Swapping side chains on a minibinder for Cytomitobacter thioredoxin

The binder covers a patch of Cytomitobacter thioredoxin made of an exposed tryptophan, two nearby loop segments and the face of a short helix. All structures and effects described here are computed predictions and may not match real binding.

Target: MNVININQENLNKLESGLCVLDFWAQWCGPCLNFSPIFEQVAKESNDGVSFCKINIDEMSSISQNYNVRSIPTLVILKDGKEIDRKTGSMSAEDLQKWINSNID

Starting binder: MSLKEKFKAILEEYEDEFSPEEIEELAELLAEAKKNGFNEEAQEKMFEKFIESKDSESWIDRMGEMMKKLVEVRKNN

Here is the predicted structure of the unmutated complex.
Amino acid sequence: MNVININQENLNKLESGLCVLDFWAQWCGPCLNFSPIFEQVAKESNDGVSFCKINIDEMSSISQNYNVRSIPTLVILKDGKEIDRKTGSMSAEDLQKWINSNID
Amino acid sequence: MSLKEKFKAILEEYEDEFSPEEIEELAELLAEAKKNGFNEEAQEKMFEKFIESKDSESWIDRMGEMMKKLVEVRKNN
Repeated sequence: MNVININQENLNKLESGLCVLDFWAQWCGPCLNFSPIFEQVAKESNDGVSFCKINIDEMSSISQNYNVRSIPTLVILKDGKEIDRKTGSMSAEDLQKWINSNID
Repeated sequence: MSLKEKFKAILEEYEDEFSPEEIEELAELLAEAKKNGFNEEAQEKMFEKFIESKDSESWIDRMGEMMKKLVEVRKNN
């Protein structure tokens, strides 16, 4: 299992390495449709990238700190610093391309 | 009550965020959405209004509470 559900106990996972964050909520239809795509890309990805889901209803404080203004919102962190973001869902191919473009 | 009227009743609990005209428009948009959530236009309008509120530290929680009620109405209809 490559996808990490962020909570108060593991929030420090975001402080180091390359993380891809998926901000979502149970009431968000597009988020639910995107979830299996996010999980698929995570399973196909190497160990160098952490795939993290952040439920905005459970983790509202951190979601506000990232200025989440719509969901789904995807954020790439490198060593705790946001380096890119995208709003809306995307295909598995586009997600992989976007992540790869930020590794280099 | 129609689905629109049920949504309108919930939105009226949040009258500090929405004018009567906005409630009517949102209730119509919500009634048109069919699947596992609400259309993108409705979501954007809701986010915009809750972000604009002066209770910015808690706006996600307040919006989430409203959204859970709206989803429950849809599930029961």

At the start, the binder's Met63, Met67 and Val71 gather around target Trp27. Binder Phe47 lies against the target's loop from Arg69 to Ile71, while binder Ile60 rests on target Ile56, Ser60, Ser63 and Gln64. Each candidate is made from the running best and compared with it.

1. The W59S, D61N variant is predicted to bind about as well as the start, which remains the running best. In helix 4, Trp59 gives up its contact with target Gln64, and position 61 stops grazing target Asp57 and Ser60. Binder Ile60 loses target Ile56, but binder Ile51 picks up Gln64, perhaps compensating.

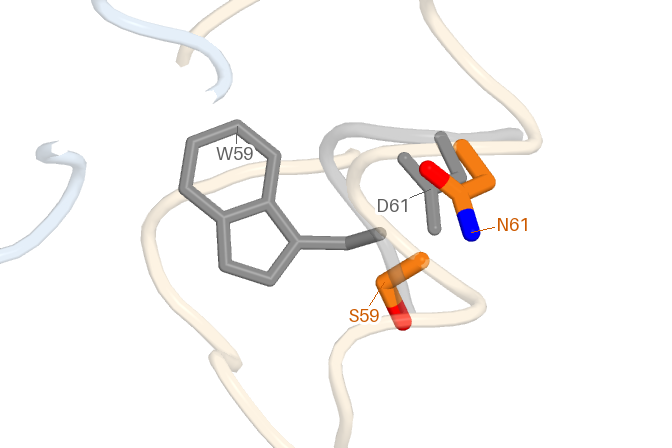
W59S and D61N, with no target residue near enough to draw; close-ups show old side chains in gray, new ones in orange and target residues in blue. In every panel, a dashed line is a polar contact in that particular model; only those that persist from model to model count as bonds in the text.

2. The way I read the prediction, Q43I with S58N is a loss for binding. Gln43, in helix 3, hydrogen-bonds to the backbone of target Ile71, which an isoleucine side chain cannot do, and loop residue Ser58 brushes target Gln64. The variant's placement is uncertain, and neither swap can be blamed individually.

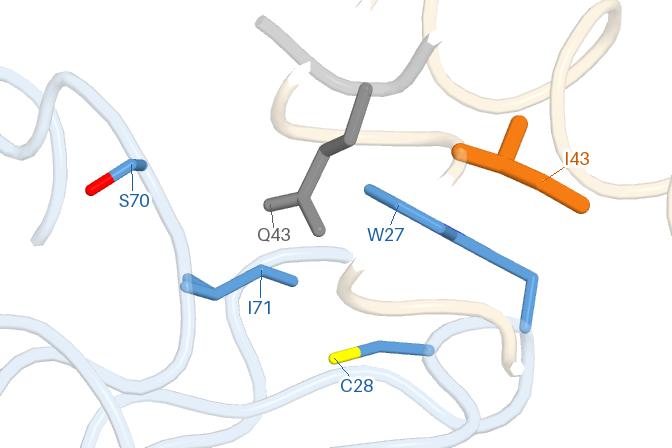
Q43I beside target Trp27, Cys28, Ser70 and Ile71.

3. The G64R change is expected to hurt binding. Gly64, in helix 4, sits just within reach of target Trp27 and Asp57. Arginine might seem a natural partner for the aspartate, but no reliable pose emerges, possibly because there is too little room.

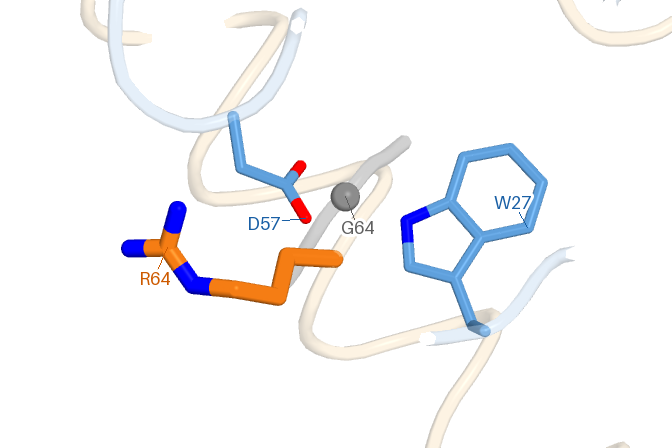
G64R near target Trp27 and Asp57.

4. Put simply, F47L should make the binder stick less tightly, by prediction. From helix 3, Phe47 reaches target Trp27, Ile56, Arg69, Ser70 and Ile71. Leucine is hydrophobic too, but the model cannot place it dependably, and it probably covers less than the broad, flat ring.

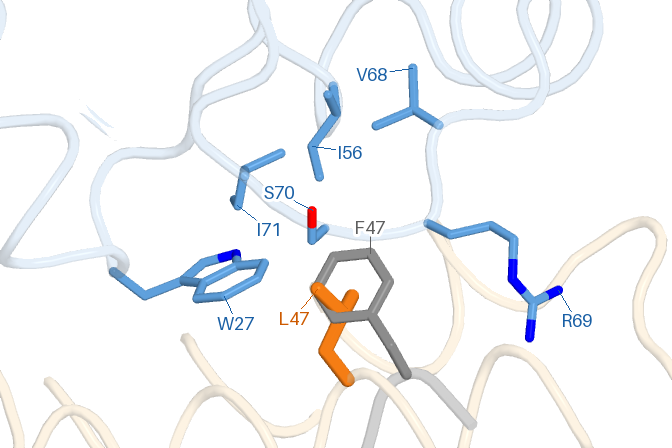
F47L among target Trp27, Ile56 and Val68 to Ile71.

5. The D61E variant is predicted to be just as able to bind, so the running best stays. Aspartate skims target Asp57 and Ser60, while the longer glutamate skims only Ser60. Neither acid appears to contribute much here.

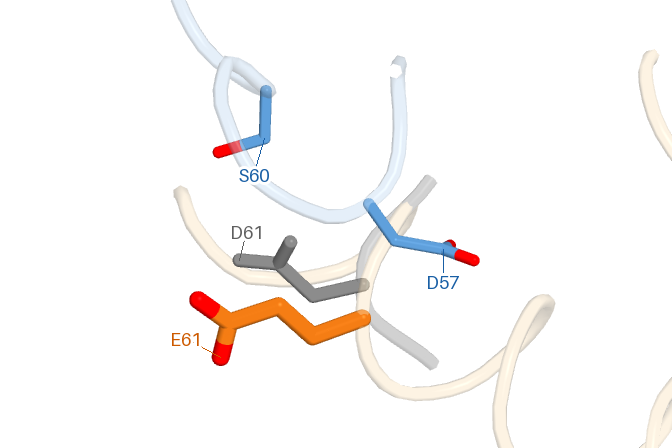
D61E next to target Asp57 and Ser60.

6. As modelled, F47L with E57L is a loss for binding and leaves the pose in doubt. Loop residue Glu57 bonds to target Gln64 through its backbone, which leucine could in principle also do. Since F47L is unfavorable alone, the missing ring may be explanation enough.

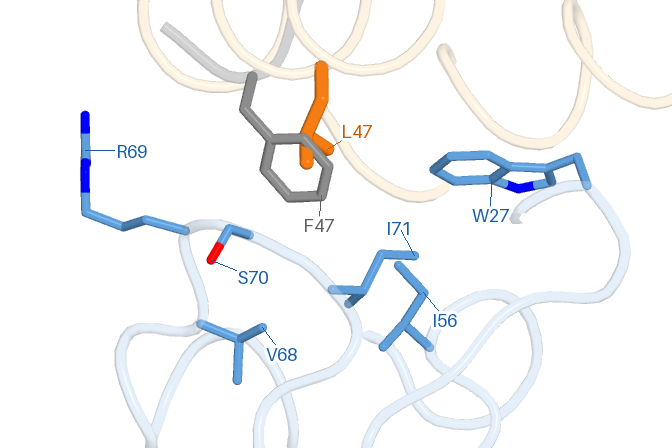
F47L facing target Trp27, Ile56 and Val68 to Ile71.

7. The E44D change is predicted to help binding and becomes the running best. In helix 3, Glu44 has no lasting target contact, whereas the shorter aspartate lightly touches Ser70. Elsewhere, binder Asn36 meets target Leu32, and binder Phe38 settles against target Trp27 with a hydrogen bond between their backbones. The benefit may come from this subtle reseating.

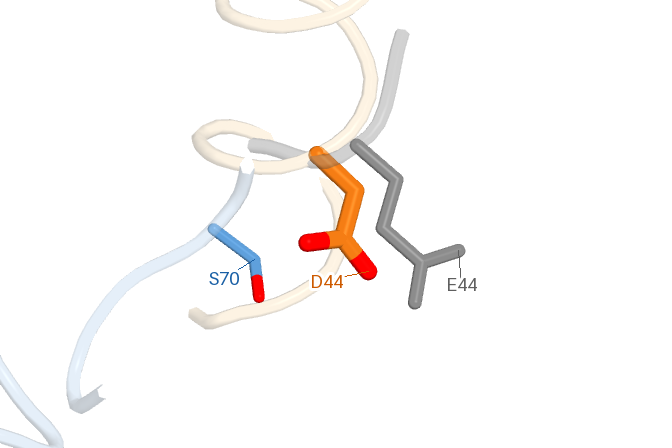
E44D beside target Ser70.

8. With W59K, the binder is expected to stick far less tightly. Trp59 only grazes target Gln64 and Val68, so its contacts do not explain the drop, and the variant has no trustworthy pose. Serine was tolerated here alongside D61N, hinting that the trouble is lysine's charge or length.

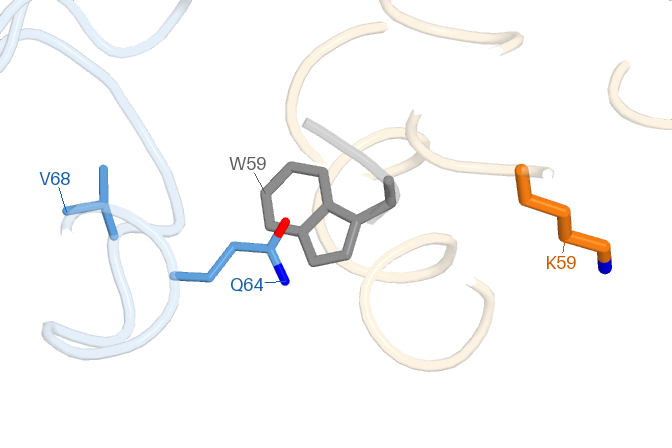
W59K near target Gln64 and Val68.

9. The F47L, I60N variant is predicted to be much less able to bind, with no clear docking. It shrinks the ring lying on the target's Arg69 loop and puts a polar amide where Ile60 nestles against target Ile56 and the Ser60 helix. Both patches plausibly suffer, though I60N is not tested alone.

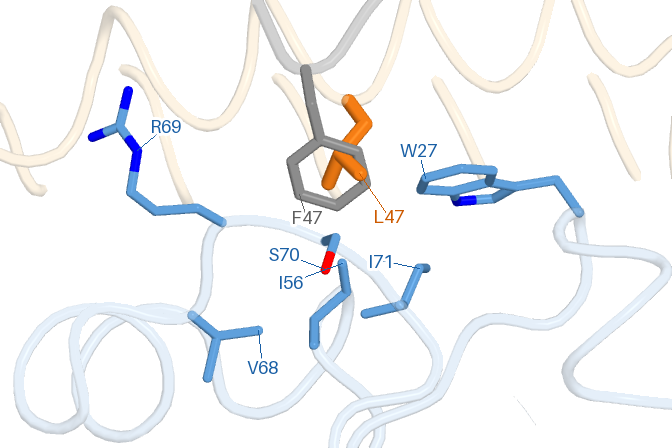
F47L against target Trp27, Ile56 and Val68 to Ile71.

10. I read M67F as a predicted loss for binding. Met67, in helix 4, leans on target Trp27. Two aromatic rings might stack, but the model finds no convincing arrangement, suggesting that flexible methionine fits this spot better.

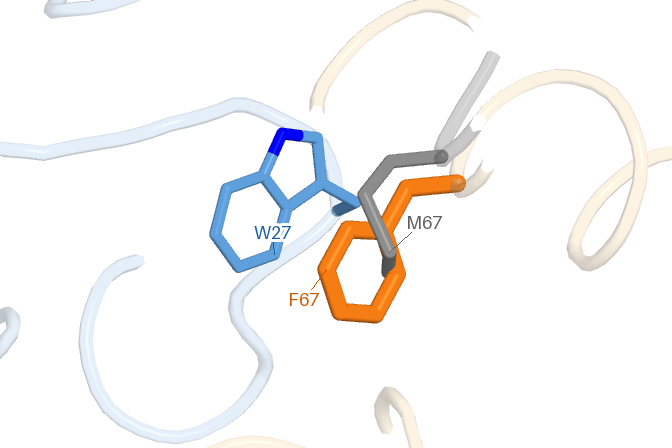
M67F next to target Trp27.

11. The M63Y change is computed to hurt binding badly. Met63 presses on the same target Trp27 from one helical turn away. Tyrosine's placement is unresolved, but its stiff ring and polar hydroxyl may be hard to accommodate in this greasy cluster.

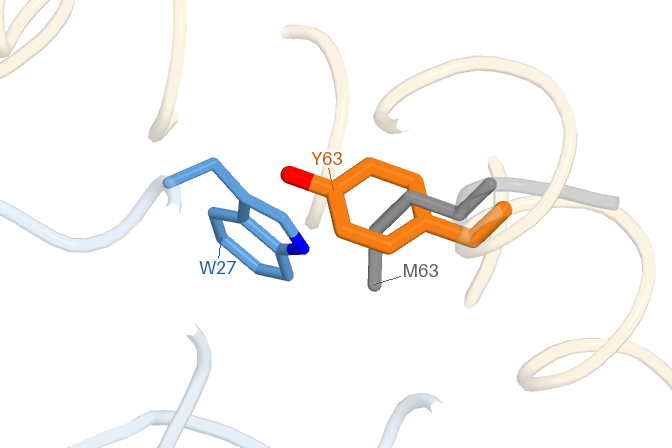
M63Y next to target Trp27.

12. Put simply, D44L with M67I makes the modelled binder stick much less tightly. Leucine removes the acid near target Ser70, and branched isoleucine replaces the pliable methionine on target Trp27. With no dependable pose, either swap or both could be responsible.

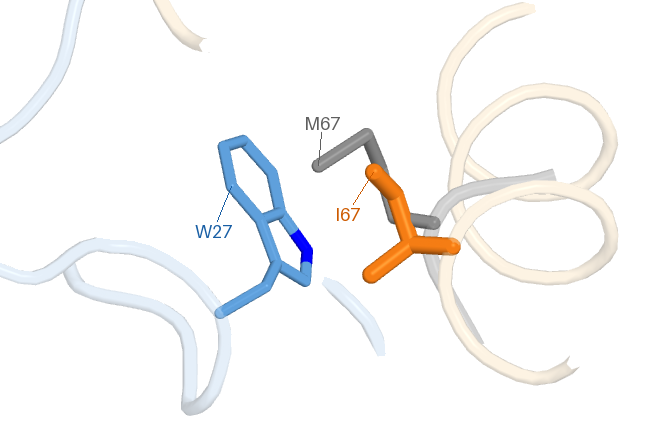
M67I beside target Trp27.

13. The F47Y, S58G variant is predicted to be far less able to bind, and its position is unclear. Tyrosine adds a hydroxyl to the ring covering target Trp27 and Arg69 to Ile71. Glycine may loosen the loop where Ser58 brushes target Ser60 and Gln64. The effects cannot be separated.

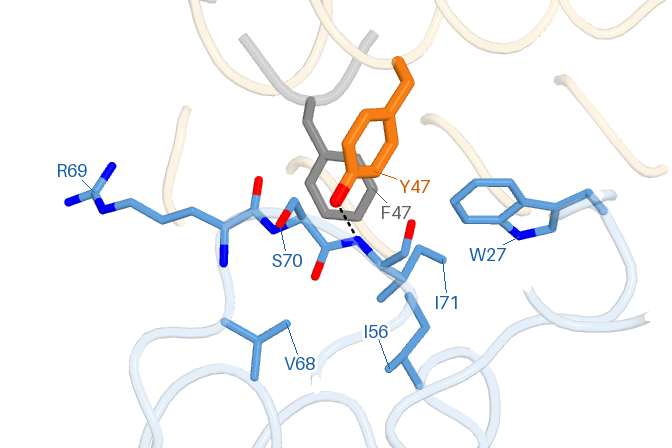
F47Y among target Trp27, Ile56 and Val68 to Ile71.

14. In the prediction, I51M is a loss for binding. Ile51, in helix 3, rests on target Arg69, whose long stem can serve as a hydrophobic surface. The variant yields no firm pose; perhaps compact isoleucine supports that stem better than floppy methionine.

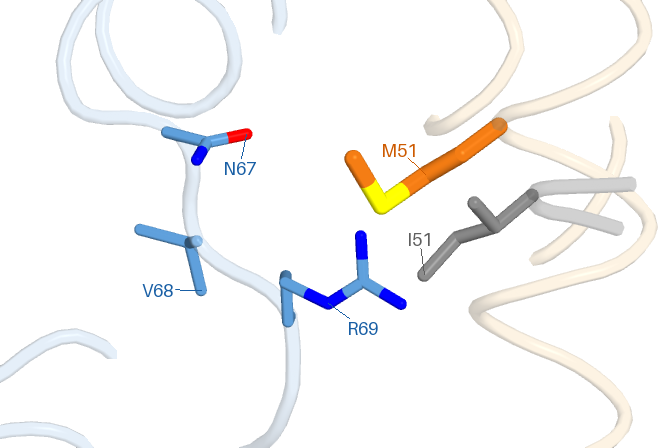
I51M near target Asn67, Val68 and Arg69.

15. The E57D, D61S change is expected to be neutral for binding and is not carried forward. Asp57 in the binder keeps the backbone bond to target Gln64. Position 61 trades a hydrogen bond to target Ser60 for glancing contacts with Ser60 and Gln64. Binder Ser56 gains a backbone bond to Gln64 while binder Asn36 leaves target Leu32, and these shifts seem to balance.

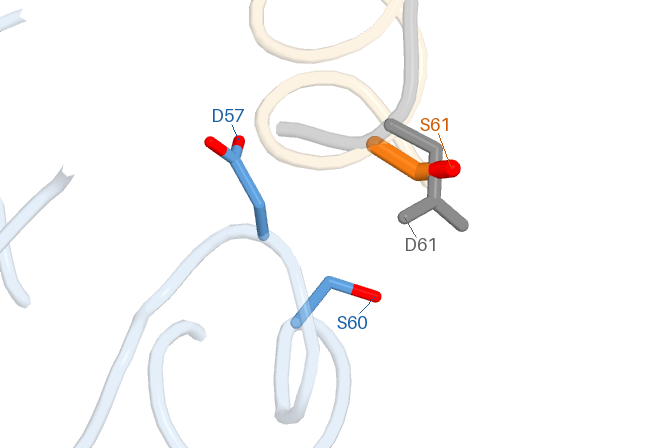
D61S beside target Asp57 and Ser60.

16. F47T is predicted to make the binder stick less tightly. Small, partly polar threonine is unlikely to span the distance from target Trp27 to the Arg69 loop as phenylalanine does. The docking is uncertain, but the result echoes leucine's.

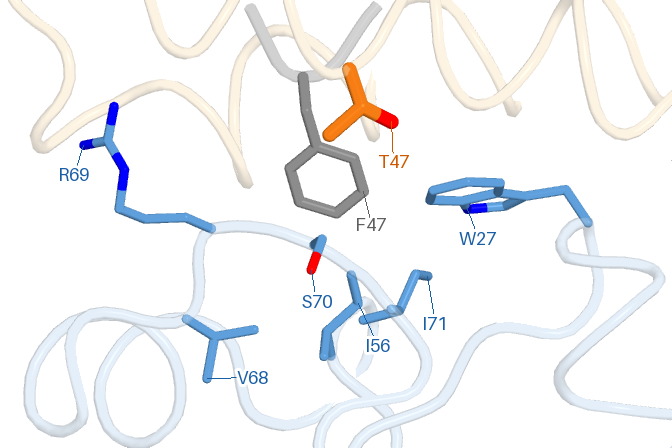
F47T facing target Trp27, Ile56 and Val68 to Ile71.

17. The Q43P variant is modelled as much less able to bind. In the running best, Gln43 lies against target Trp27 and Cys28. Proline lacks the backbone hydrogen that helical bonding needs and probably distorts helix 3, though no reliable pose confirms this.

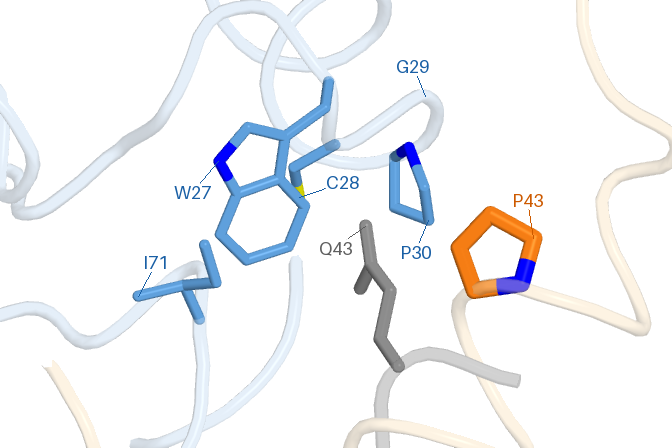
Q43P near target Trp27 to Pro30 and Ile71.

18. The way I see it, E40Q is a predicted gain for binding, and it joins E44D in the running best. Glu40, in helix 3, hardly reaches target Pro30. Glutamine sits against that ring and hydrogen-bonds to the backbone of target Ile71. A neutral amide is likely easier to bury, and it can donate a hydrogen bond where a charged carboxylate cannot.

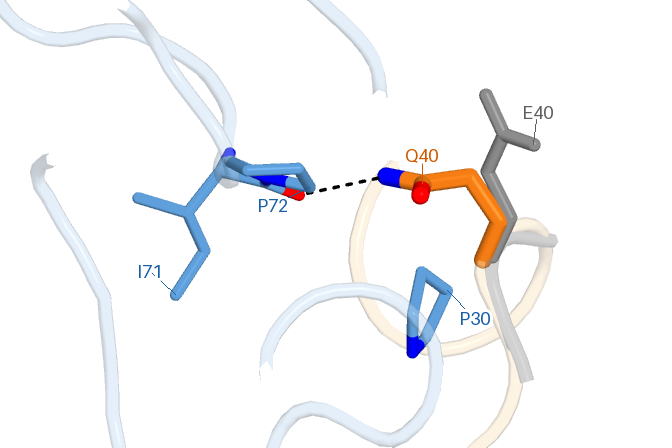
E40Q beside target Pro30, Ile71 and Pro72.

19. The Q43I, K68T change is expected to help binding, and both swaps are kept. Ile43 loses glutamine's bond to target Ile71 but retains Trp27 and Cys28 and adds Pro30. In helix 4, Lys68 lies against target Asp57, whereas threonine only skims Asp57 and Trp27. Binder Asp44 now hydrogen-bonds to target Ser70, and Phe47 exchanges target Trp27 for Val68. Q43I fared differently in candidate 2, perhaps because Gln40 was not yet there to bond with Ile71, but its partner swap also differed, so the credit stays unassigned.

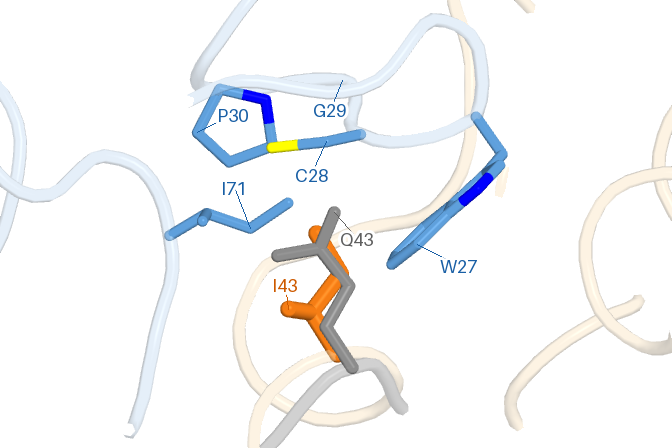
Q43I among target Trp27 to Pro30 and Ile71.

The best design overall carries E40Q, Q43I, E44D and K68T. It is predicted to bind far better than the start, with a confidently modelled interface.

Final binder: MSLKEKFKAILEEYEDEFSPEEIEELAELLAEAKKNGFNQEAIDKMFEKFIESKDSESWIDRMGEMMTKLVEVRKNN

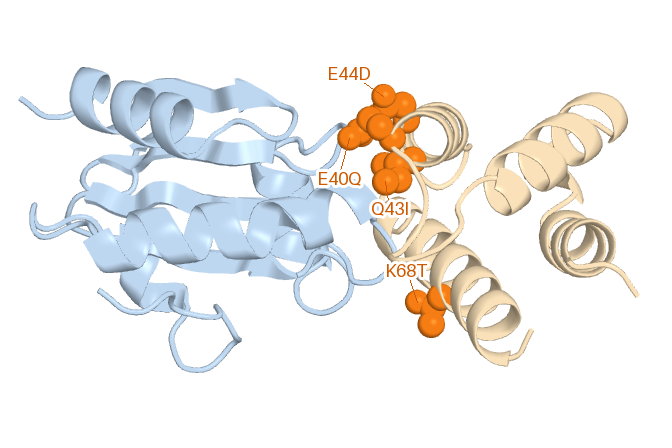
The final complex, with the target in pale blue, the binder in pale orange and the changed side chains as orange spheres.

For this target, the predictions favor a hydrophobic center with well-fitted side chains. Binder Met63, Met67 and Val71 cover target Trp27, with flexible methionine preferred over the aromatic replacements tried. Phe47 spans target Val68 to Ile71, Ile51 supports target Arg69, and Ile60 rests on target Ile56 and the neighboring helix. Ile43, in the company of Gln40 and Thr68, covers target Trp27, Cys28 and Pro30.

Around that center, the modelled interface benefits from well-placed polar groups: a neutral amide at binder position 40 for the target's Ile71 backbone, and a short acid at 44 for Ser70. The backbone of binder Phe38 bonds to target Trp27 and Gly29, and that of Ser56 to Gln64. Position 61 tolerates several polar residues. The predictions argue against smaller side chains at 47, proline at 43, methionine at 51, lysine at 59, arginine at 64, tyrosine at 63 and phenylalanine at 67.